The bacterial ribosomal RNA processing protein RimM posed a problem of mixed chemistry. At this site, greasy leucine and valine side chains lay among charged and polar ones on a helical surface, beside a strand with backbone groups open to hydrogen bonding. The binder, a nanobody, had to cover the first kind while finding partners for the rest. All structures here were computed, and every verdict on binding is a prediction from a modeled interface, with nothing measured.

Target: MEKITISRPVVWKAVVTDRLREELRQELKLAINRLEMEIQQLEFQSKRVLPELERQNLKRAVEMRQQIEEEKHKRRQALERLTQQMQDVDRLETGEEIARGTLDSWIEVSVGDDFSAKLYAEIVTKDDKVIELREGRPEA

Starting nanobody: EVQLVESGGGLVQAGGSLGLSCSASGLLFEIYAMGWYRQAPGKQREFVARIRGGGRTDYADTVKGRFTISRDNAKNTVYLQMNSLKPEDTAVYYCSSEVGGKPRYWGQGTLVTVSS

The predicted pose of the binder on its target:
Amino acid sequence: MEKITISRPVVWKAVVTDRLREELRQELKLAINRLEMEIQQLEFQSKRVLPELERQNLKRAVEMRQQIEEEKHKRRQALERLTQQMQDVDRLETGEEIARGTLDSWIEVSVGDDFSAKLYAEIVTKDDKVIELREGRPEA
Amino acid sequence: EVQLVESGGGLVQAGGSLGLSCSASGLLFEIYAMGWYRQAPGKQREFVARIRGGGRTDYADTVKGRFTISRDNAKNTVYLQMNSLKPEDTAVYYCSSEVGGKPRYWGQGTLVTVSS
Repeated sequence: MEKITISRPVVWKAVVTDRLREELRQELKLAINRLEMEIQQLEFQSKRVLPELERQNLKRAVEMRQQIEEEKHKRRQALERLTQQMQDVDRLETGEEIARGTLDSWIEVSVGDDFSAKLYAEIVTKDDKVIELREGRPEA
Repeated sequence: EVQLVESGGGLVQAGGSLGLSCSASGLLFEIYAMGWYRQAPGKQREFVARIRGGGRTDYADTVKGRFTISRDNAKNTVYLQMNSLKPEDTAVYYCSSEVGGKPRYWGQGTLVTVSS
């Protein structure tokens, strides 16, 4: 066997543009919307369940109310942080690269190859166009 | 809540090596440059190393060649490998997340002591 095919990771990097900033803001907005929905669900649970539980067992009702309020508070804190991160996206420097994910690729490895140089690759995109392909790890 | 939690600090002899890590939560990790800073007793906090979202690195001259910063975006973690440690590397090391060239969030720090 003179050759073998193996998989290796390919890092997807995107160049920061106005369009990428908008895409990142939309990702954060989706996360914000999920948290808002979770808070609404907790409020609904409280309104449906607690009045009857209060009539049956006040101690348990107080404990459940405290748990629900703690969970709502955690989510409200997360909302504040996500809102701040949307502002941080605006401060990303145009032209910088950010890593968006990792893809699998397949390569052939032959006897005599520089194995470490073959184990790493990057795809660089700008506004969804591939503008550069890199092979080999960058220096540390 | 954004949290940066450092670990890996400790006591090491001069010439030795130590690896630090910083786990980040509550943020969209890939948009931040991640950095390490250190503060020795009686001195101001100083920059050590930075790794940008795209993987580019910067090092302070005093650590270049001895320290290596890396990041794992899948784990929301940044690492600092410190080799050939010297007593003057003794400090509390702080992890930071940065945007627009400025630190935004900080960890609580981890103590590194290098004995002669």

Numbering runs sequentially along each chain, with no antibody scheme. Each step altered the working design, meaning the best one so far. Substitutions always refer to the nanobody, whose binding loops are CDR1, CDR2 and CDR3.

## Step 1: Gly26Tyr/Leu27Gln/Tyr32Lys

In CDR1, the Gly26 backbone hydrogen-bonded to target Gln85, which Leu27 only grazed, while Tyr32 lay against target Asp88 and hydrogen-bonded to it. Together, the substitutions appeared detrimental to predicted binding. The variant could not be placed reliably. Lysine may have been a poor substitute for the ring despite its complementary charge, but the three effects were inseparable.

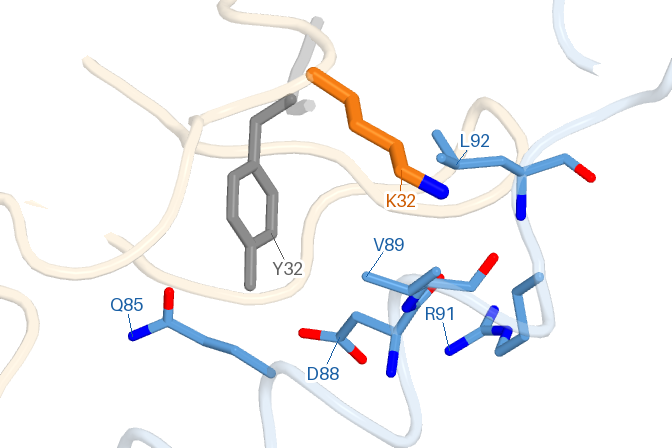
Tyr32Lys overlaid on the earlier pose near target Gln85, Asp88 and Arg91, with the old side chain gray, the new one orange and target residues blue. Here and below, any dashes link polar atoms that lie close in one sampled model; a bond that most other predictions lack is treated as absent in the text.

## Step 2: Lys102Arg

Lys102, in CDR3, just reached target Arg91. Against the working design, Lys102Arg was predicted to be equivalent. The arginine made no lasting contact, suggesting a peripheral position.

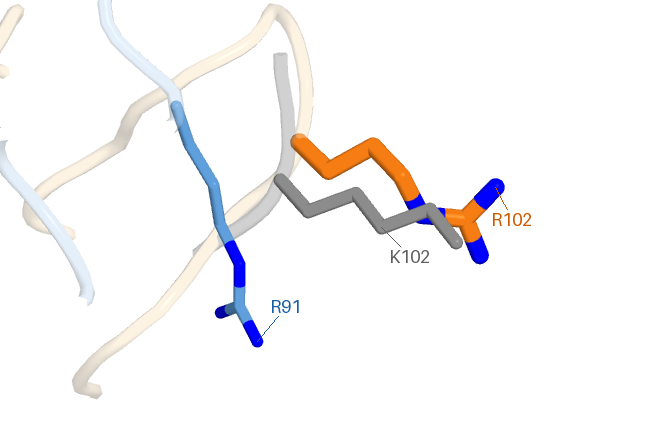
Lys102Arg with target Arg91.

## Step 3: Ile31Val

Ile31, in CDR1, rested on target Leu24, Val89 and Leu92. Carrying Ile31Val, the binder was expected to bind worse, and no trustworthy pose emerged. Valine is just one carbon shorter, so this hydrophobic patch probably required a close fit.

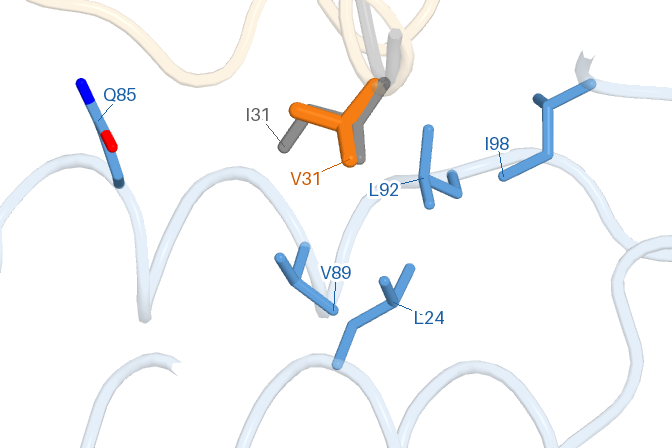
Ile31Val with target Leu24, Val89 and Leu92.

## Step 4: Gly54Ile/Gly100Asp

The backbone of Gly54, in CDR2, hydrogen-bonded to target Lys13 and to the backbone of target Glu97. Gly100, in CDR3, brushed target Arg91. Our model estimated that the pair diminished binding, and it left the pose uncertain. Glycine allows backbone angles that other residues resist, so either substitution could have strained its loop.

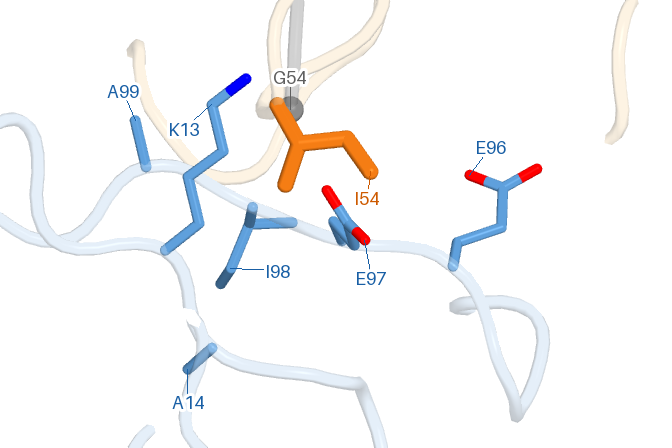
Gly54Ile overlaid on the earlier pose near target Lys13 and Glu97.

## Step 5: Leu27Ile/Gly53Asp/Tyr105Ser

Leu27 lay at the fringe of target Gln85, and Gly53 in CDR2 shared a backbone hydrogen bond with target Ala99. Tyr105 in CDR3 skimmed target Arg81, Gln84, Gln85 and Asp88. The combination appeared harmful to modeled binding, with no dependable pose. An aspartate near target Glu97 might have been repelled, though the other substitutions could equally have been responsible.

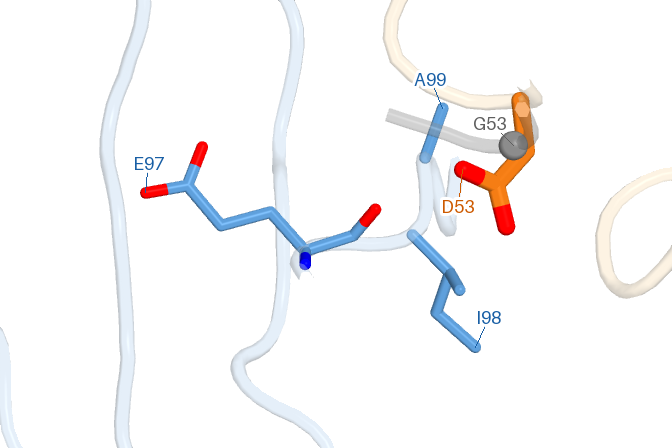
Gly53Asp with target Glu97, Ile98 and Ala99.

## Step 6: Gly53Arg

Gly53 offered only its backbone bond to target Ala99. Relative to the working design, Gly53Arg was computed to bind about equally well. Arginine kept that bond, leaned on target Leu92 and formed a salt bridge with target Glu96. However, binder Gly54 lost its bond to target Glu97, and binder Val99 lost its packing on target Asp88 and its bond to target Arg91. Gains and losses plausibly canceled.

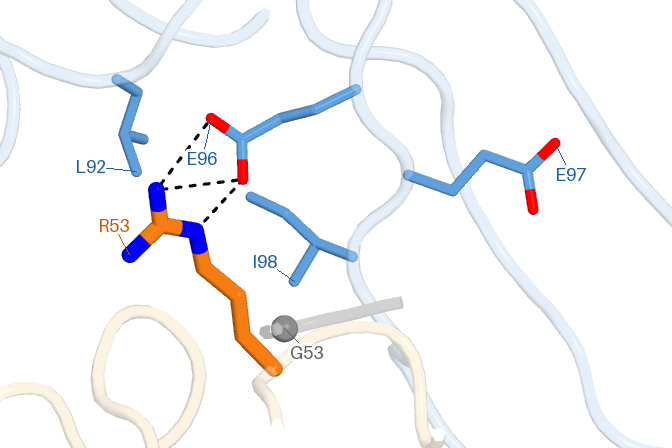
Gly53Arg with target Leu92, Glu96 and Glu97.

## Step 7: Ile31Pro/Gly100Tyr

Ile31 covered target Leu24, Val89 and Leu92, while Gly100 scarcely met target Arg91. With both replaced, the binder was predicted to bind worse and could not be positioned confidently. Proline shortens the side chain and constrains the backbone, a likely liability given step 3, although tyrosine may have contributed.

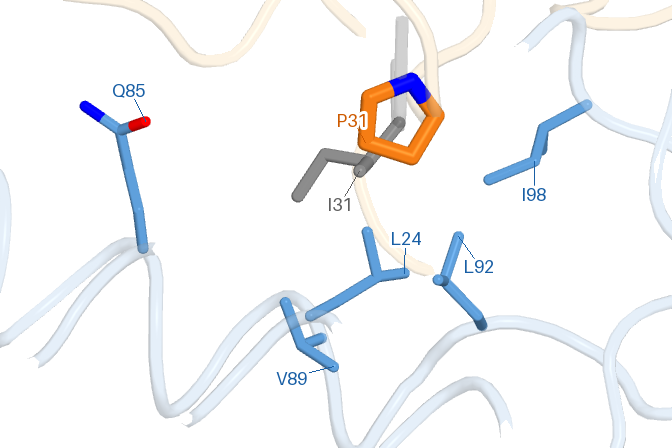
Ile31Pro overlaid on the earlier pose near target Leu24, Val89 and Leu92.

## Step 8: Arg52Tyr/Gly54Met

In CDR2, Arg52 lightly touched target Glu96, and Gly54 bonded to target Lys13 and Glu97. Our model estimated that these substitutions weakened binding. No reliable pose resulted. Crowding the strand or removing a positive charge near its glutamates could each explain this.

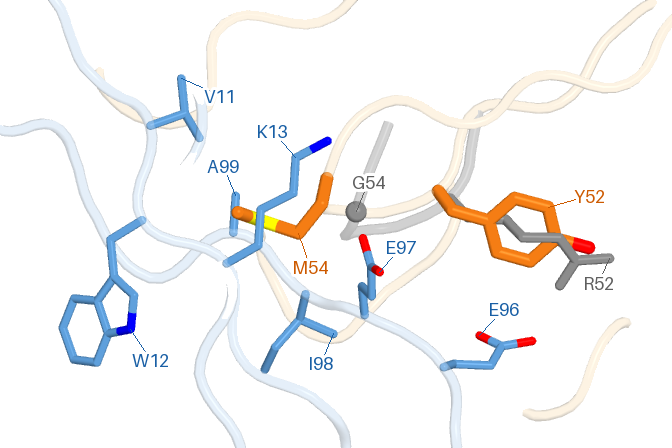
Arg52Tyr/Gly54Met overlaid on the earlier pose near target Lys13, Glu96 and Glu97.

## Step 9: Glu30Val/Gly53Ser

Glu30, in CDR1, sat close to the similarly charged target Glu27, and Gly53 bonded to the backbone of target Ala99. The pair appeared beneficial to predicted binding and entered the working design. Val30 grazed target Ile98 and Ala99, while Ser53 packed against Ile98 and hydrogen-bonded to the Ala99 backbone. Binder Val99 lost its bond to target Arg91. Relief of repulsion and a snugger fit against the strand may both have helped.

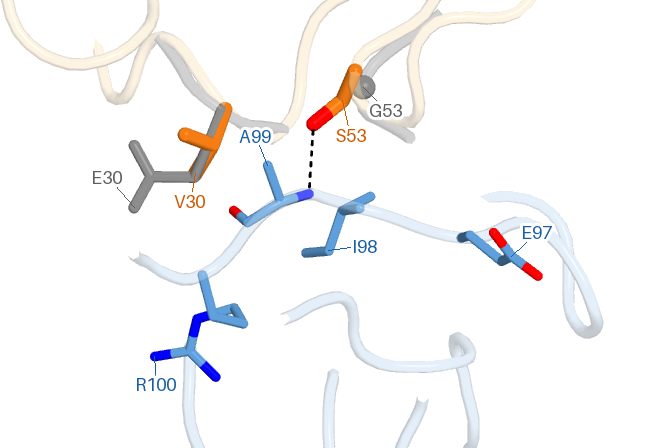
Glu30Val/Gly53Ser with target Glu97, Ile98 and Ala99.

## Step 10: Tyr32Met/Val99Tyr

Tyr32 hydrogen-bonded to target Asp88 and packed against it, while Val99 in CDR3 rested on target Asp88 and Arg91. Compared with the new working design, the variant was predicted to be far worse, and its pose was unresolved. Methionine lacks the bonding hydroxyl, and tyrosine may have been too bulky for valine's place.

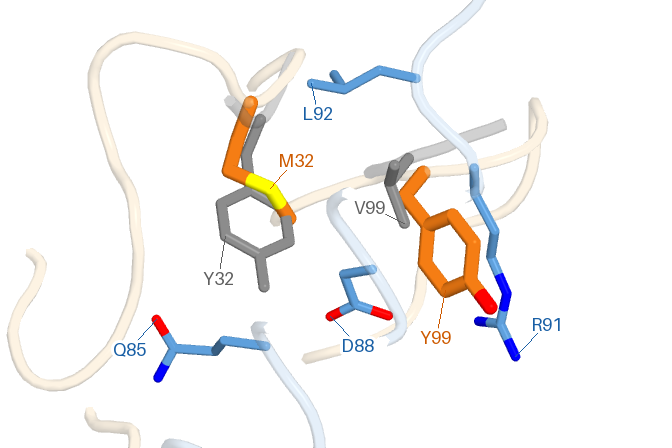
Tyr32Met/Val99Tyr overlaid on the earlier pose near target Asp88 and Arg91.

## Step 11: Leu28Glu/Gly54Arg/Thr57Leu

Binder Leu28, in CDR1, packed against the target's own Leu28 and bonded through its backbone to target Gln85. Gly54 held target Lys13 and Glu97, and Thr57 in CDR2 brushed target Ala140. Carrying all three substitutions, the binder was expected to bind much worse, with no credible pose. A charge against the target's leucine was one plausible cause, and another was arginine beside target Lys13.

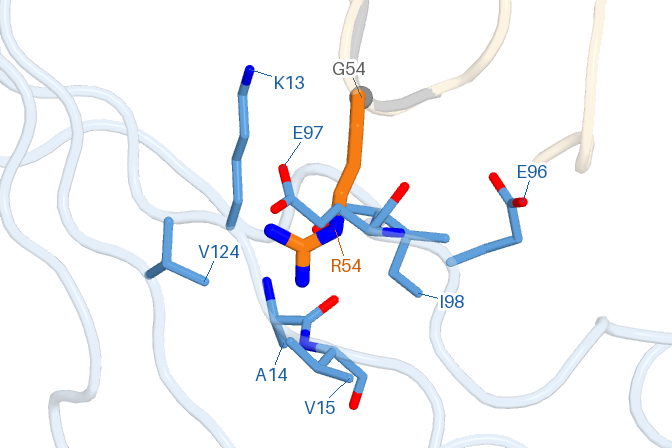
Gly54Arg overlaid on the earlier pose near target Lys13, Glu96 and Glu97.

## Step 12: Ile31Arg/Tyr105Ser

Ile31 now packed against target Asp88, Val89 and Leu92, while Tyr105 skimmed target Gln84, Gln85 and Asp88. Our model estimated that the pair sharply diminished binding, and it found no convincing placement. Arginine probably suited the hydrophobic patch poorly, though losing the tyrosine ring may also have mattered.

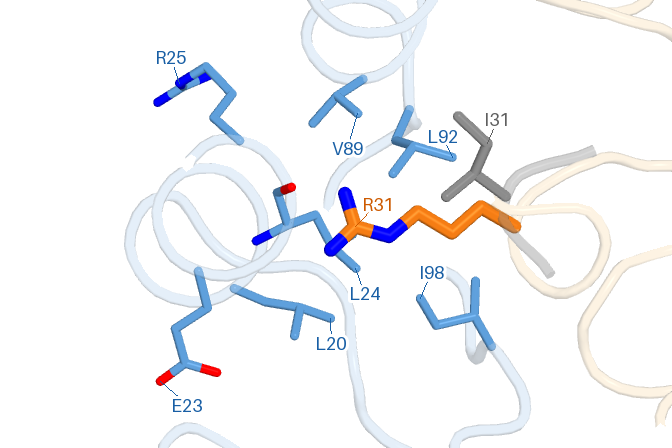
Ile31Arg overlaid on the earlier pose near target Leu24, Val89 and Leu92.

## Step 13: Gly26Asp/Thr57Asn/Lys102Arg

The Gly26 backbone bonded to target Gln85, Thr57 grazed target Ala140, and Lys102 had no persistent partner. The trio appeared strongly beneficial to modeled binding and was carried forward. Asp26 only brushed target Arg81 and Gln85, and neither Asn57 nor Arg102 held a contact. Elsewhere, binder Leu28 gained packing on target Leu24 and binder Tyr105 a hydrogen bond to target Asp88, while binder Arg104 let go of target Gln84. Attraction between Asp26 and Arg81, or a subtle repositioning, may have helped, but the contacts did not fully explain so large a gain.

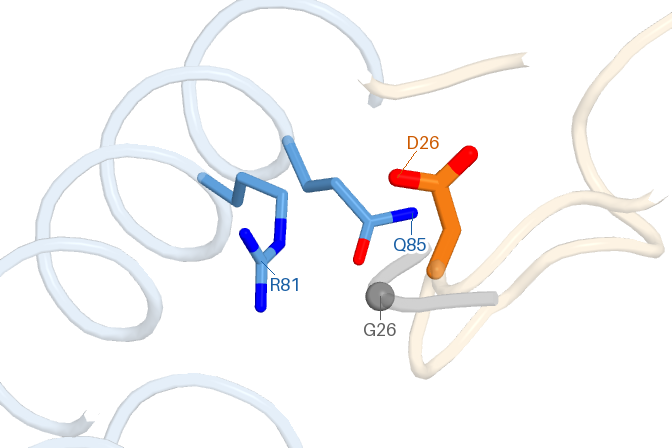
Gly26Asp with target Arg81 and Gln85.

## Step 14: Pro103Val

Pro103, in CDR3, had no regular contact with the target. Set against the working design, Pro103Val was predicted to be equivalent and was not retained. Valine also stayed clear, presumably explaining the indifference, although binder Leu27 gained packing on target Leu28.

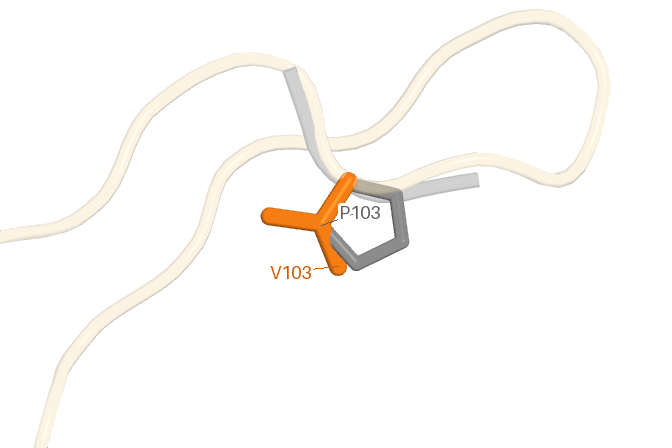
Pro103Val, with no target residue near enough to draw.

## Step 15: Leu28Ile/Tyr105Phe

Binder Leu28 lay on target Leu24 and Leu28, its backbone bonded to target Gln85. Tyr105 packed against and hydrogen-bonded to target Asp88. With these substitutions, the binder was predicted to bind far worse, and its pose was uncertain. Both look conservative, but isoleucine branches closer to the backbone and phenylalanine lacks the hydroxyl. Either difference might have been costly.

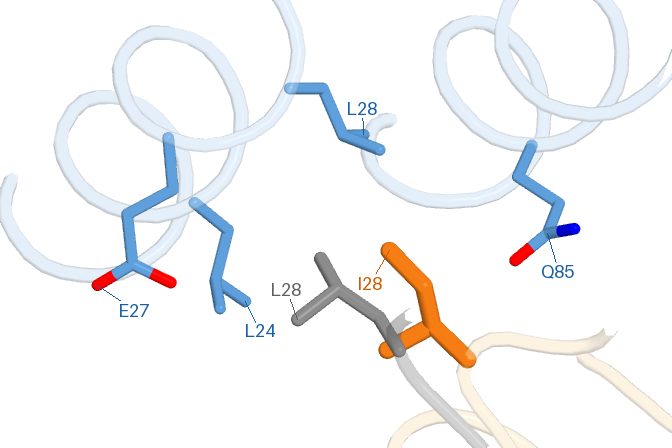
Leu28Ile with target Leu24, Leu28 and Gln85.

## Step 16: Leu28Arg

Binder Leu28 again started out against target Leu24, Leu28 and Gln85. Our model estimated that Leu28Arg greatly diminished binding, leaving no reliable pose. This lone substitution suggested that the two target leucines needed a well-fitting nonpolar partner, despite the nearby target Glu27.

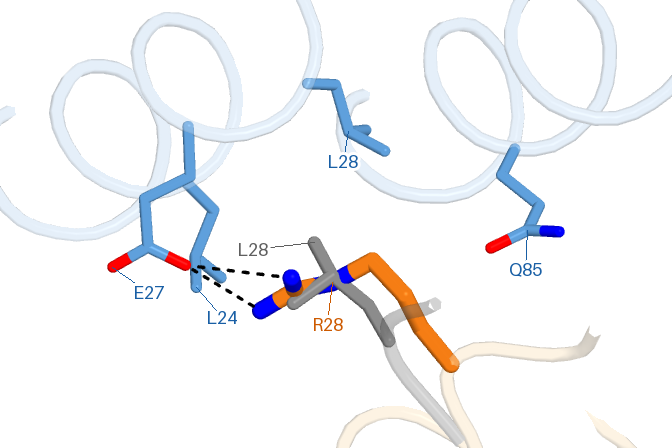
Leu28Arg with target Leu24, Glu27 and Leu28.

## Step 17: Leu27Phe

Leu27 made only glancing contact with target Gln85. Leu27Phe appeared beneficial to predicted binding and was kept. Phenylalanine packed against target Glu27, Leu28, Ala31 and Leu82, and its backbone hydrogen-bonded to target Gln85, which also gained a bond from binder Tyr32. The broad ring probably covered nonpolar surface that leucine had left underused.

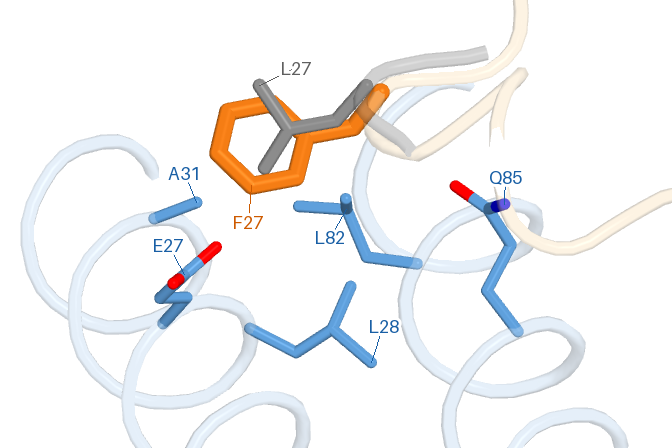
Leu27Phe with target Glu27, Leu28, Ala31, Leu82 and Gln85.

## What the predictions favored

The best design carried Gly26Asp/Leu27Phe/Glu30Val/Gly53Ser/Thr57Asn/Lys102Arg. It was predicted to bind far better than the start, although its modeled interface was only moderately confident.

Best design: EVQLVESGGGLVQAGGSLGLSCSASDFLFVIYAMGWYRQAPGKQREFVARIRSGGRNDYADTVKGRFTISRDNAKNTVYLQMNSLKPEDTAVYYCSSEVGGRPRYWGQGTLVTVSS

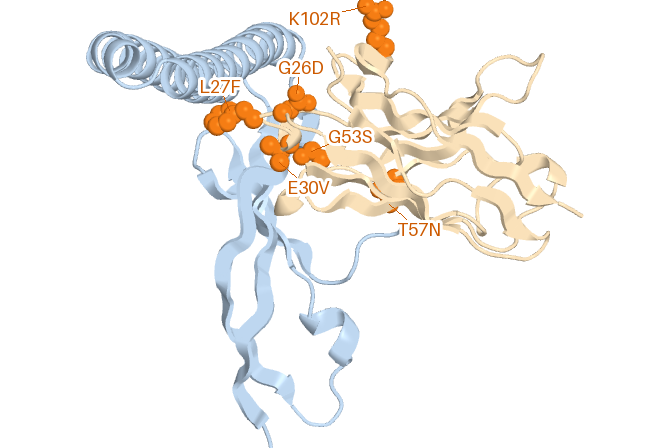
The final complex, with the target pale blue, the binder pale orange and side chains differing from the start as orange spheres.

The predictions favored a closely fitted hydrophobic CDR1: Phe27 and Leu28 around the target's Leu28, and Ile31 on target Val89 and Leu92. Single substitutions supported these choices, arguing against a shorter side chain at binder position 31 or arginine at 28.

Other preferences rested on combined substitutions and were less certain. On the binder, they pointed to Tyr32 and Tyr105 as hydrogen-bonding rings for target Asp88, a compact Val99 beside them, and a small polar Ser53 with an unencumbered Gly54 against the target strand. Asp26 near target Arg81 and an uncharged residue at binder position 30 accompanied gains, while binder positions 102 and 103 mattered little when changed alone. Overall, the models favored filling the nonpolar patches precisely, while avoiding charges on those patches, the loss of either tyrosine's hydroxyl and bulk at binder position 54.